Side-chain edits in a minibinder against an NRDE family protein

The chemical problem at this site is to cover a partly nonpolar helix while accommodating the charged side chains and exposed backbone around it. The target is an NRDE family protein from Verrucomicrobiota, possibly a single domain of it, and the binder has 67 residues. All structures and binding effects described here are computed predictions, not measurements.

Target: MCTASWSAGHGRLSLCFNRDERKDRAAASPPDCRKIDGVRYLSPLDPVGGGTWLSVNEYGLCVFLLNNYEAQAQRTRGAIKARSRGAIPKRLAACPDRSSAVSALRDIGLEEFNPFHVGLADCDGVTVFSWNGVALAESKLERGFLTTSSCRTKEVEAYRAIRYAELNAKGRGLSSETRRLFHLETKNADPAFNPMMLRDESRTHSVAFIEVDGDKATLRYAATIDDTRTLAPASEKVLPVLK

Starting binder: DEDDEDMTPEERAFEIALRAALYLYQQGHGASEIIKALASFPGYKSHASEVLKVLKEFMEEEDEDDQ

The two are predicted to dock like this:
């Protein structure tokens, strides 16, 4: 139930993430500067497991995670795993670069986790891995965008993919302003289809914006106000990037 | 990228539909699901058949590269 989009290259990473979650899930703590294995990083905190879905560290490495609902739907109910997938972006926040994060990801006992997609991003590019409960697969083509839905999965994915492609008509990625508009979009009359999502039991809880360059990583974060699909005032945290 | 700026509206609509179809294919959508999705958008319905033809050629090239 999440949407991510990004542009990377020319010494810069721009990324936006809509966290969609059940309405009865405990509210996340806004982003703060945190530390793991001596490495400083920015992330929100999900109290339901002590992890996160999004991190950016002082090396300029961003890690983001979405649930893999298609793979999850293929599993029996008795196969639900106890470990929170939010441990993964927290653990990988210790890594100095994408290749180290790939190695660390492969060393995690992934069988302990329900299916997911994880993105490893920096100013040079983004690599996406998908865990289906059996195997970890790398994306062969860099996507500027990734979305999931726990309900009407393929229809919602198709709508959001077409909307992204329309906004990315020149194939060069989205500008920061167009990216913001995509993530706030409510153009579909069925609110479950929009990137700014609303359903009876779930909604977009927050929208996060990451900008990374050679000097700093910035994480801007805004919670949605109840079921209004509007944002509360954003907070901003800045982390200097090690040179 | 200069080529994209010279494209007619119809050519741009085809490129948008093809790019969306490639995203959906890589997320595990089948050809019938992709056609149904494109047909639900008036501006892309007329392109669905040719988009699928090109997508099938891309799938054949991808299979060869994977071998």
């Amino acid at each position: 139930m999440c949407t991510a989009s990004w542009s990377a290259g020319h010494g810069r990473l721009s990324l936006c993430f809509n966290r969609d979650e059940r309405k009865d899930r405990a509210a996340a703590s806004p982003p703060d500067c945190r530390k793991i294995d001596g490495v400083r990083y920015l992330s929100p905190l999900d109290p339901v497991g002590g992890g996160t879905w999004l991190s950016v560290n002082e090396y300029g490495l961003c890690v983001f995670l979405l649930n893999n609902y298609e793979a999850q739907a293929q599993r029996t109910r008795g196969a639900i795993k106890a470990r929170s997938r939010g441990a993964i972006p927290k653990r990988l926040a210790a890594c100095p670069d994408r290749s180290s994060a790939v190695s660390a990801l492969r060393d995690i006992g992934l069988e302990e986790f329900n299916p997911f997609h994880v993105g490893l991003a920096d100013c040079d590019g983004v690599t996406v891995f998908s865990w289906n409960g059996v195997a970890l697969a790398e994306s062969k083509l860099e996507r500027g965008f990734l979305t999931t839905s726990s309900c009407r999965t393929k229809e919602v994915e198709a709508y959001r993919a077409i909307r992204y492609a329309e906004l990315n008509a020149k194939g060069r990625g989205l500008s920061s302003e167009t990216r913001r508009l995509f993530h706030l979009e409510t153009k579909n009359a069925d609110p479950a289809f929009n990137p700014m999502m609303l359903r009876d039991e779930s909604r977009t809880h927050s929208v996060a914006f990451i900008e990374v360059d050679g000097d700093k990583a910035t994480l801007r974060y805004a919670a949605t106000i109840d079921d209004t699909r509007t944002l509360a005032p954003a907070s901003e945290k800045v982390l200097p990037v090690l040179k | 990228d200069e080529d994209d700026e010279d494209m007619t509206p119809e050519e741009r609509a085809f490129e948008i539909a093809l790019r969306a179809a490639l995203y959906l294919y890589q997320q595990g959508h089948g050809a019938s699901e992709i056609i149904k999705a494109l047909a639900s958008f008036p501006g892309y319905k007329s392109h669905a058949s040719e988009v699928l033809k090109v997508l099938k050629e891309f799938m054949e090239e991808e299979d060869e590269d994977d071998q």

Residues numbered above 67 belong to the target. Each trial edits the best design so far, called the reference, and edits carry forward only where stated.

Trial 1 changes tyrosine 23 to leucine in the binder's first helix, where the ring rests against the target's Phe145 and Ala161. Following this edit, predicted binding is enhanced. Leu23 keeps both partners and adds Tyr164, while binder Gln26 gains contacts with Leu141 and Arg143. The compact side chain probably fits this nonpolar patch better. This design becomes the reference.

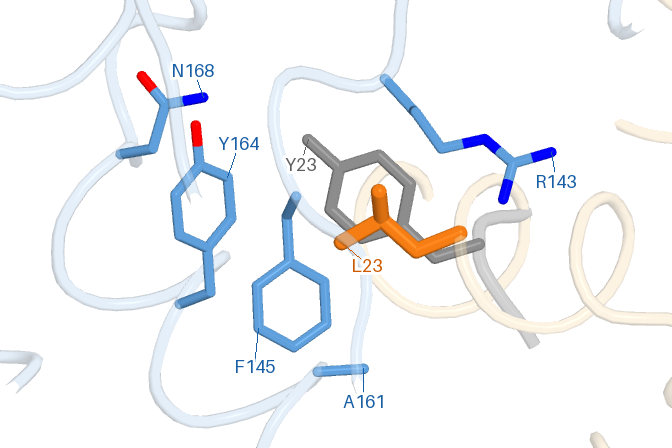
Tyrosine 23 (gray, old) to leucine (orange, new), with target residues in blue, including Phe145, Ala161 and Tyr164. Throughout, dashed lines are the polar contacts of just the one model drawn; the description keeps to bonds found in a majority of the models.

Trial 2 changes glutamate 5 to aspartate in the N-terminal loop, at a position with no lasting target contact. The binder is predicted to attach about as firmly as before. Asp5 only grazes Lys170, so shortening the acid appears to matter little.

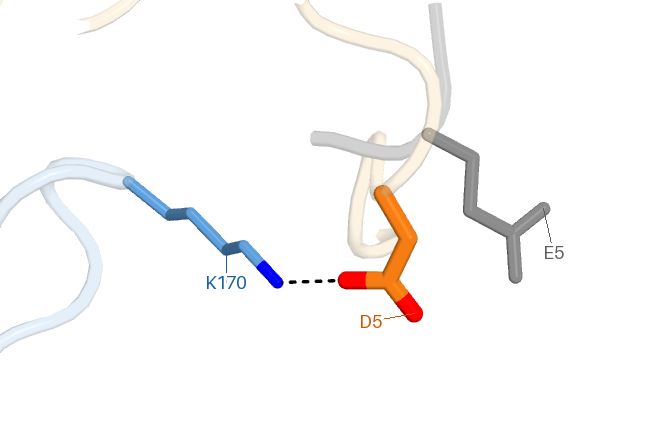
Glutamate 5 to aspartate, with target Lys170.

Trial 3 changes aspartate 1, which forms a salt bridge with Lys170, to serine. Predicted affinity stays near baseline. Ser1 finds no regular partner, suggesting that this terminal charge pair contributes little.

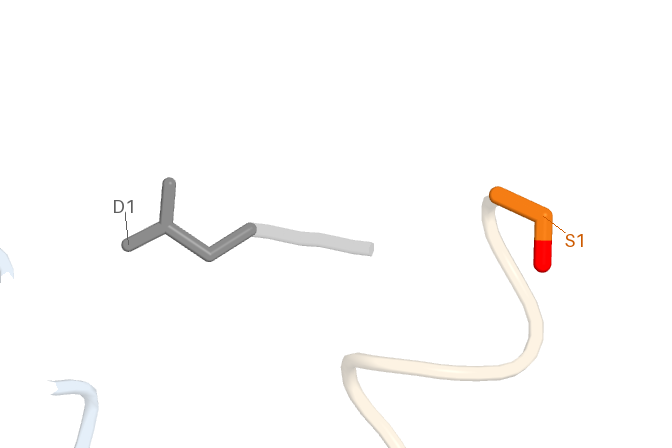
Aspartate 1 to serine, with the old binder superposed on the new pose and no target residue within range.

Trial 4 changes glutamine 26 to leucine, glutamine 27 to arginine and glutamate 33 to tyrosine. Gln26 hydrogen-bonds to Leu141 and Arg143, Gln27 to Glu157 and the Thr147 backbone, and Glu33 pairs with Lys154. Judged against the reference, the set confers diminished binding in the model. Leu26 retains only packing on Leu141, Arg27 forms a salt bridge with Glu157 but loses Thr147, and Tyr33 lies against Lys154 and Ala158. Lost hydrogen bonds may be responsible, though no edit is isolated.

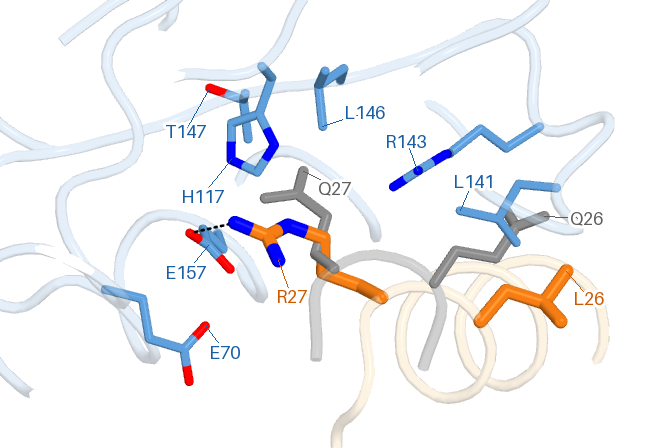
Glutamine 26 to leucine and glutamine 27 to arginine, with target Leu141, Arg143, Thr147 and Glu157.

Trial 5 changes isoleucine 16 to leucine and alanine 37 to leucine. Ile16 sits against Ala165, Glu166 and Ala169, while Ala37, in the second helix, skims Ala158 and Ile162. Predicted binding gets much worse. Leu16 loses Ala165, Leu37 meets Lys154, Glu155 and Ala158, and contacts loosen at binder Arg19, Gln26 and Tyr44. Either new shape could disturb how the helices seat.

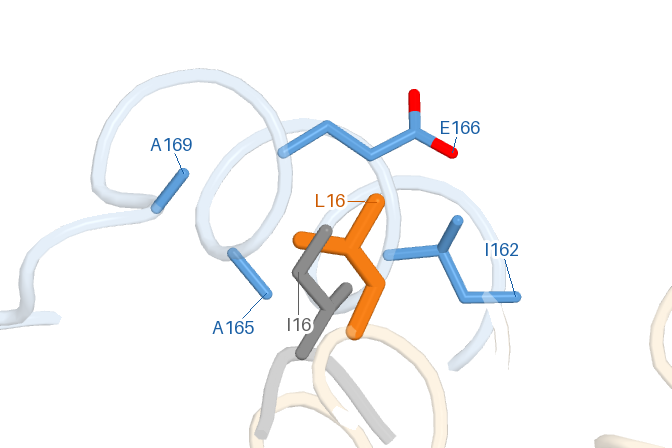
Isoleucine 16 to leucine, with target Ile162, Ala165, Glu166 and Ala169.

Trial 6 changes aspartate 4 to serine and arginine 19 to tyrosine; the old residues touch Lys170 and Gly171, respectively. Following these edits, modelled binding is essentially unaltered. Ser4 makes no lasting contact. Tyr19 spreads across Arg143, Ala165, Asn168 and Gly171, but binder Gln26 loses contacts with Leu141 and Arg143, so gains and losses may cancel.

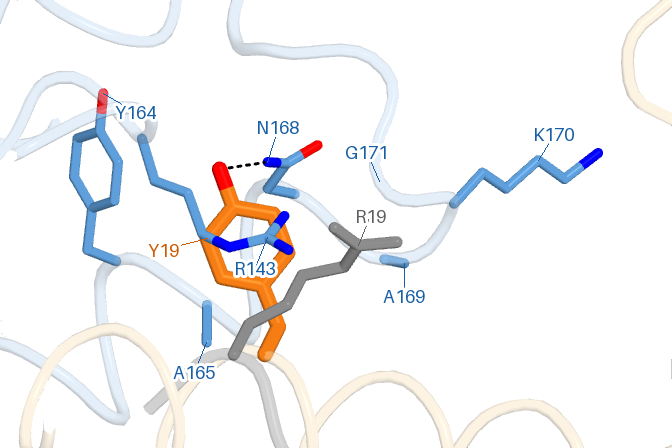
Arginine 19 to tyrosine, with target Arg143, Ala165, Asn168 and Gly171.

Trial 7 changes aspartate 4 to phenylalanine, glutamate 5 to aspartate and glutamine 26 to glutamate. Asp4 touches Lys170, Glu5 is free, and Gln26 engages Leu141 and Arg143. Carrying these edits, the binder is expected to attach more firmly. Phe4 covers Glu166 and Ala169. Glu26 forms a salt bridge with Arg143 and hydrogen-bonds to the backbone of Glu142 and Arg143, despite the nearby negative charge of Glu142. Asp5 remains free and was neutral alone, so the ring, the salt bridge or both probably supply the gain. All three edits enter the reference.

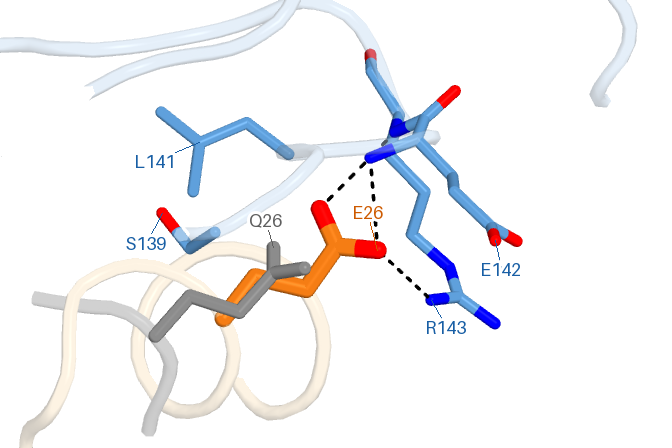
Glutamine 26 to glutamate, with target Leu141, Glu142 and Arg143.

Trial 8 changes aspartate 1, now only brushing Lys170, to leucine. The edit keeps computed affinity at about baseline. Leu1 glances off Lys170 and Gly171, apparently burying too little surface to help.

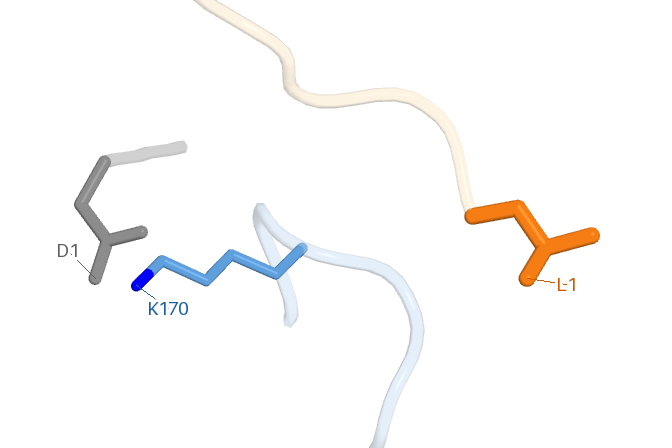
Aspartate 1 to leucine near target Lys170, with the old binder superposed on the new pose.

Trial 9 changes glutamine 27 to serine and phenylalanine 41 to methionine. Gln27 touches Leu146 and hydrogen-bonds to Glu157 and the Thr147 backbone; Phe41, in a loop, covers Ala158, Tyr159, Ile162 and Phe193. The pair confers weaker predicted binding. Ser27 seems too short to keep the hydrogen bonds, and Met41 loses Phe193. Either loss could account for the result.

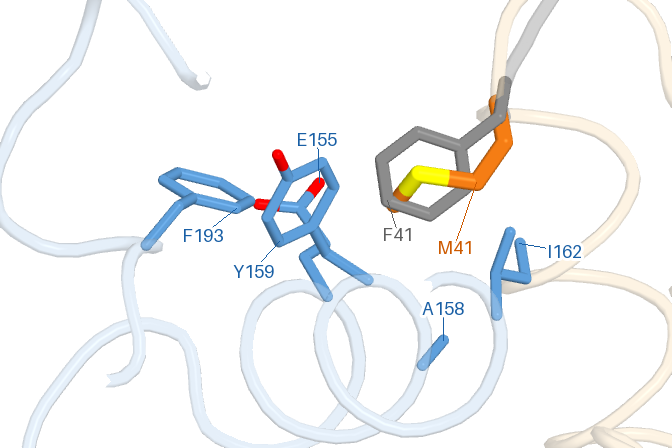
Phenylalanine 41 to methionine, with target Ala158, Tyr159, Ile162 and Phe193.

Trial 10 changes glutamate 26, the salt-bridge partner of Arg143, to glutamine, and phenylalanine 58, which grazes that arginine from the third helix, to leucine. Binding gets worse in the prediction. Gln26 keeps a hydrogen bond to the Arg143 backbone but loses the charge pair and the bond to Glu142. Leu58 and binder Leu22 both lose touch with Arg143. This supports an acid at 26, although the edit at 58 may contribute.

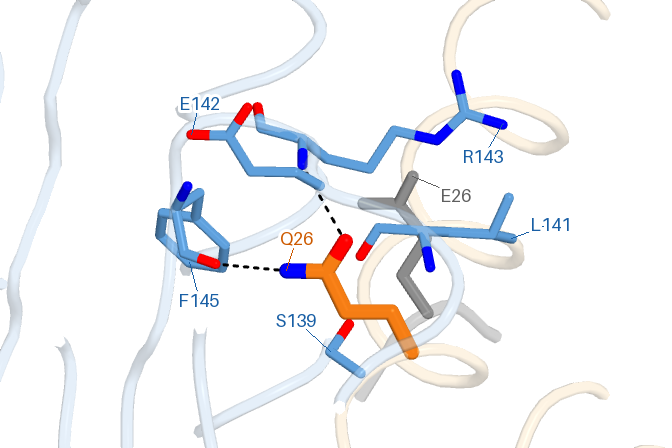
Glutamate 26 to glutamine, with target Leu141, Glu142 and Arg143.

Trial 11 changes aspartate 1, at the fringe of Lys170, to glutamine. Afterward, predicted binding is practically unaltered. Gln1 has no settled contact, consistent with a loosely held terminus.

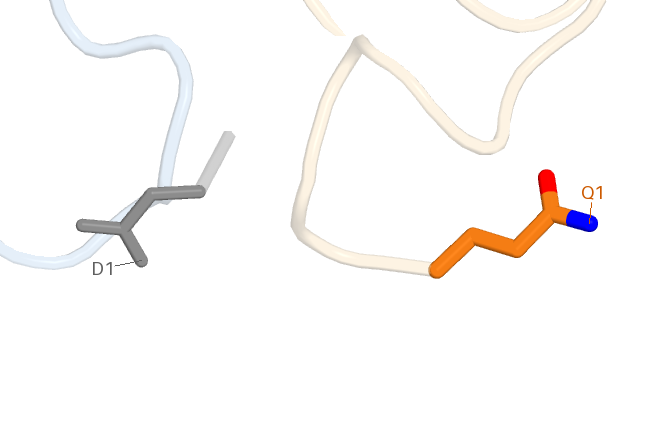
Aspartate 1 to glutamine, with the old binder superposed on the new pose and no target residue nearby.

Trial 12 changes leucine 24 to glutamate and tyrosine 44 to glutamine. Leu24 lies on Glu157, Ala158 and Ala161, and Tyr44 on Ile162. With both edits, the binder is predicted to attach far less firmly. No reliable bound arrangement emerges, so new contacts cannot be assigned. Burying an acid beside Glu157 is plausibly costly, as is removing a ring from Ile162.

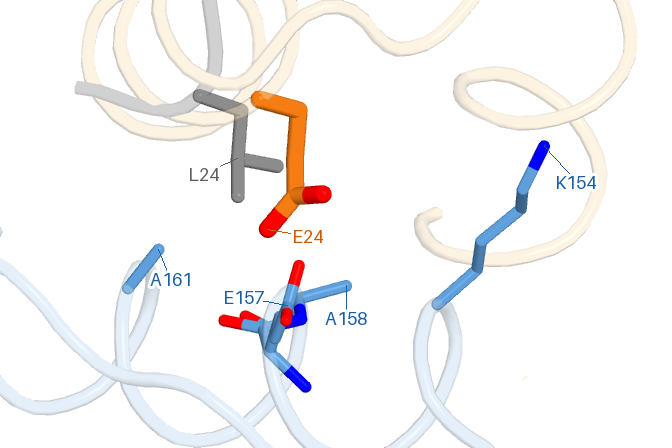
Leucine 24 to glutamate, with target Glu157, Ala158 and Ala161.

Trial 13 changes alanine 37 to glutamine and phenylalanine 41 to tyrosine. Ala37 touches Lys154, and Phe41 covers Ala158, Tyr159, Ile162 and Phe193. Relative to the reference, the pair raises predicted affinity. Gln37 lies against Glu155 and Ala158, Tyr41 keeps Tyr159 and Ile162, and binder Asp3 gains a salt bridge with Lys170. Polar groups may suit this edge of the patch, but the contacts do not clearly explain the gain. Both edits carry forward.

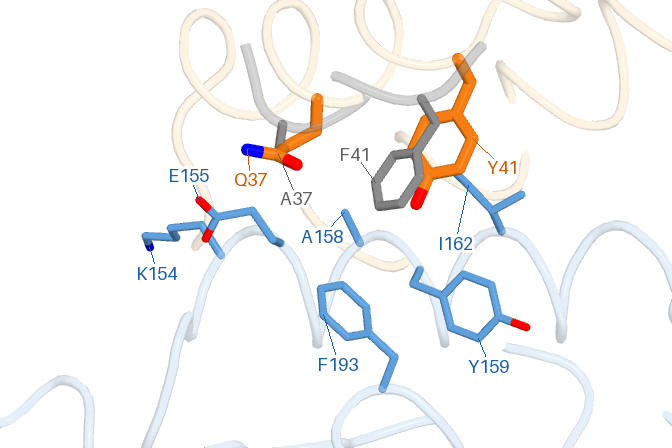
Alanine 37 to glutamine and phenylalanine 41 to tyrosine, with target Glu155, Ala158, Tyr159 and Ile162.

Trial 14 changes glutamate 60, a third-helix residue clear of the target, to alanine. The edit confers no appreciable change in modelled binding. Ala60 also stays outside the interface, which likely explains the tolerance.

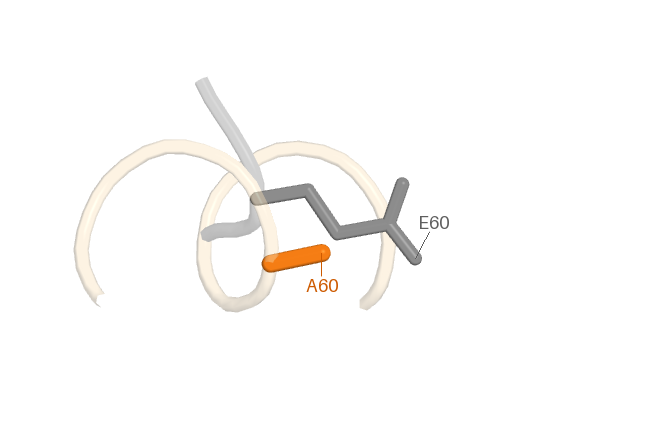
Glutamate 60 to alanine, with no target residue close enough to show.

Trial 15 changes aspartate 1 to glutamate and glutamate 26 to leucine. Asp1 brushes Lys170, while Glu26 holds the loop from Leu141 to Arg143. Predicted binding gets much worse. Neither new residue keeps a contact, the binder shifts, and its Asp3 and Phe4 lose interactions. Since position 1 tolerates other substitutions, the likelier cause is leucine's inability to make the polar bonds at 26.

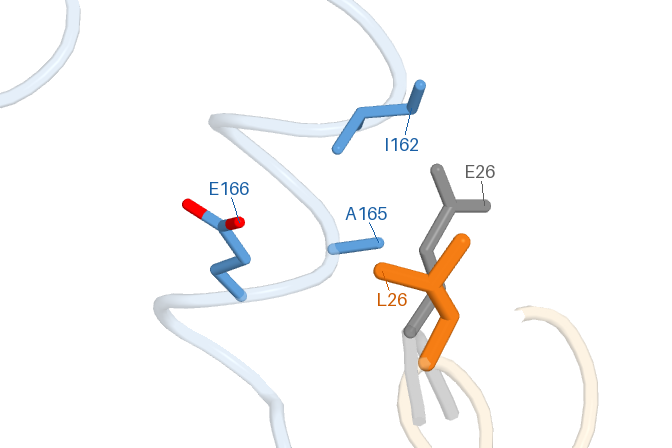
Glutamate 26 to leucine, with target Ile162, Ala165 and Glu166 and the old binder superposed on the new pose.

Trial 16 changes glutamate 26 to aspartate, glutamine 27 to asparagine and glutamate 33 to methionine. The old residues engage the Arg143 loop, Leu146 and Thr147, and Lys154, respectively. Following these edits, computed binding is about the same. Asp26 gives up the backbone bonds but keeps the salt bridge, Asn27 bonds to the backbone of Phe145 and Thr147, and Met33 still touches Lys154. Preserving the charge and the amide apparently suffices.

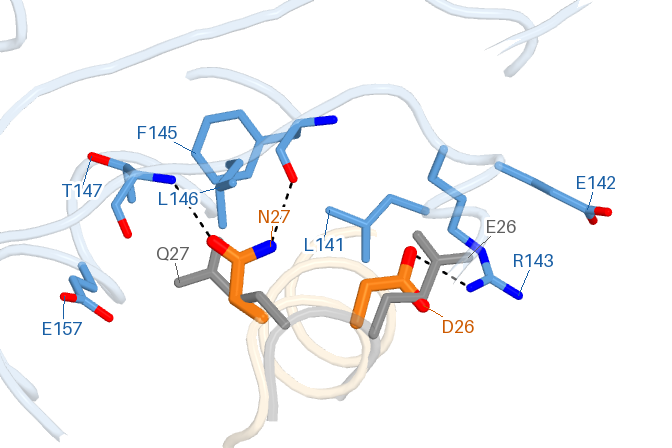
Glutamate 26 to aspartate and glutamine 27 to asparagine, with target Arg143, Phe145 and Thr147.

The best design overall comes from trial 13 and carries Phe4, Asp5, Leu23, Glu26, Gln37 and Tyr41. It is predicted to bind far better than the starting binder, with a confidently modelled interface.

Final binder: DEDFDDMTPEERAFEIALRAALLLYEQGHGASEIIKQLASYPGYKSHASEVLKVLKEFMEEEDEDDQ

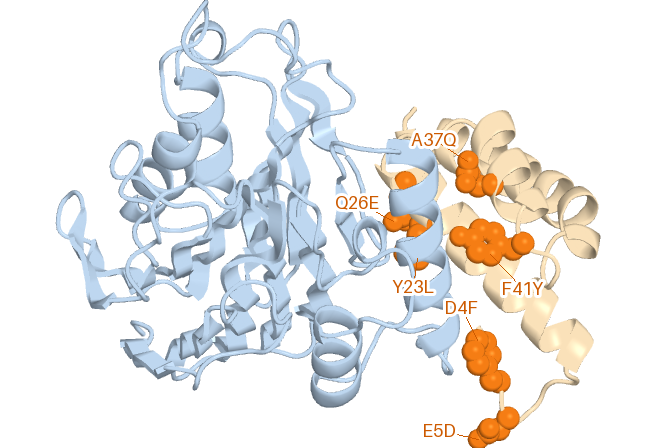
The final complex, with the target pale blue, the binder pale orange and side chains that differ from the start as orange spheres.

The predictions favor nonpolar cover for the target helix: leucine at binder position 23 against Phe145, Ala161 and Tyr164, supported by Ile16 and Leu24, with aromatic rings at 41 and 44 over Ile162. Beside this core, they favor an acid at 26 for Arg143 and an amide at 27 for the Thr147 backbone. Phe4 and Gln37 belong to favorable combinations, though neither is tested alone. Positions 1, 5 and 60 appear permissive. On the evidence of combined edits, the changes to avoid are leucine at 26, serine or arginine at 27, leucines at 16 and 37 together, and polar replacements for Leu24 and Tyr44 together.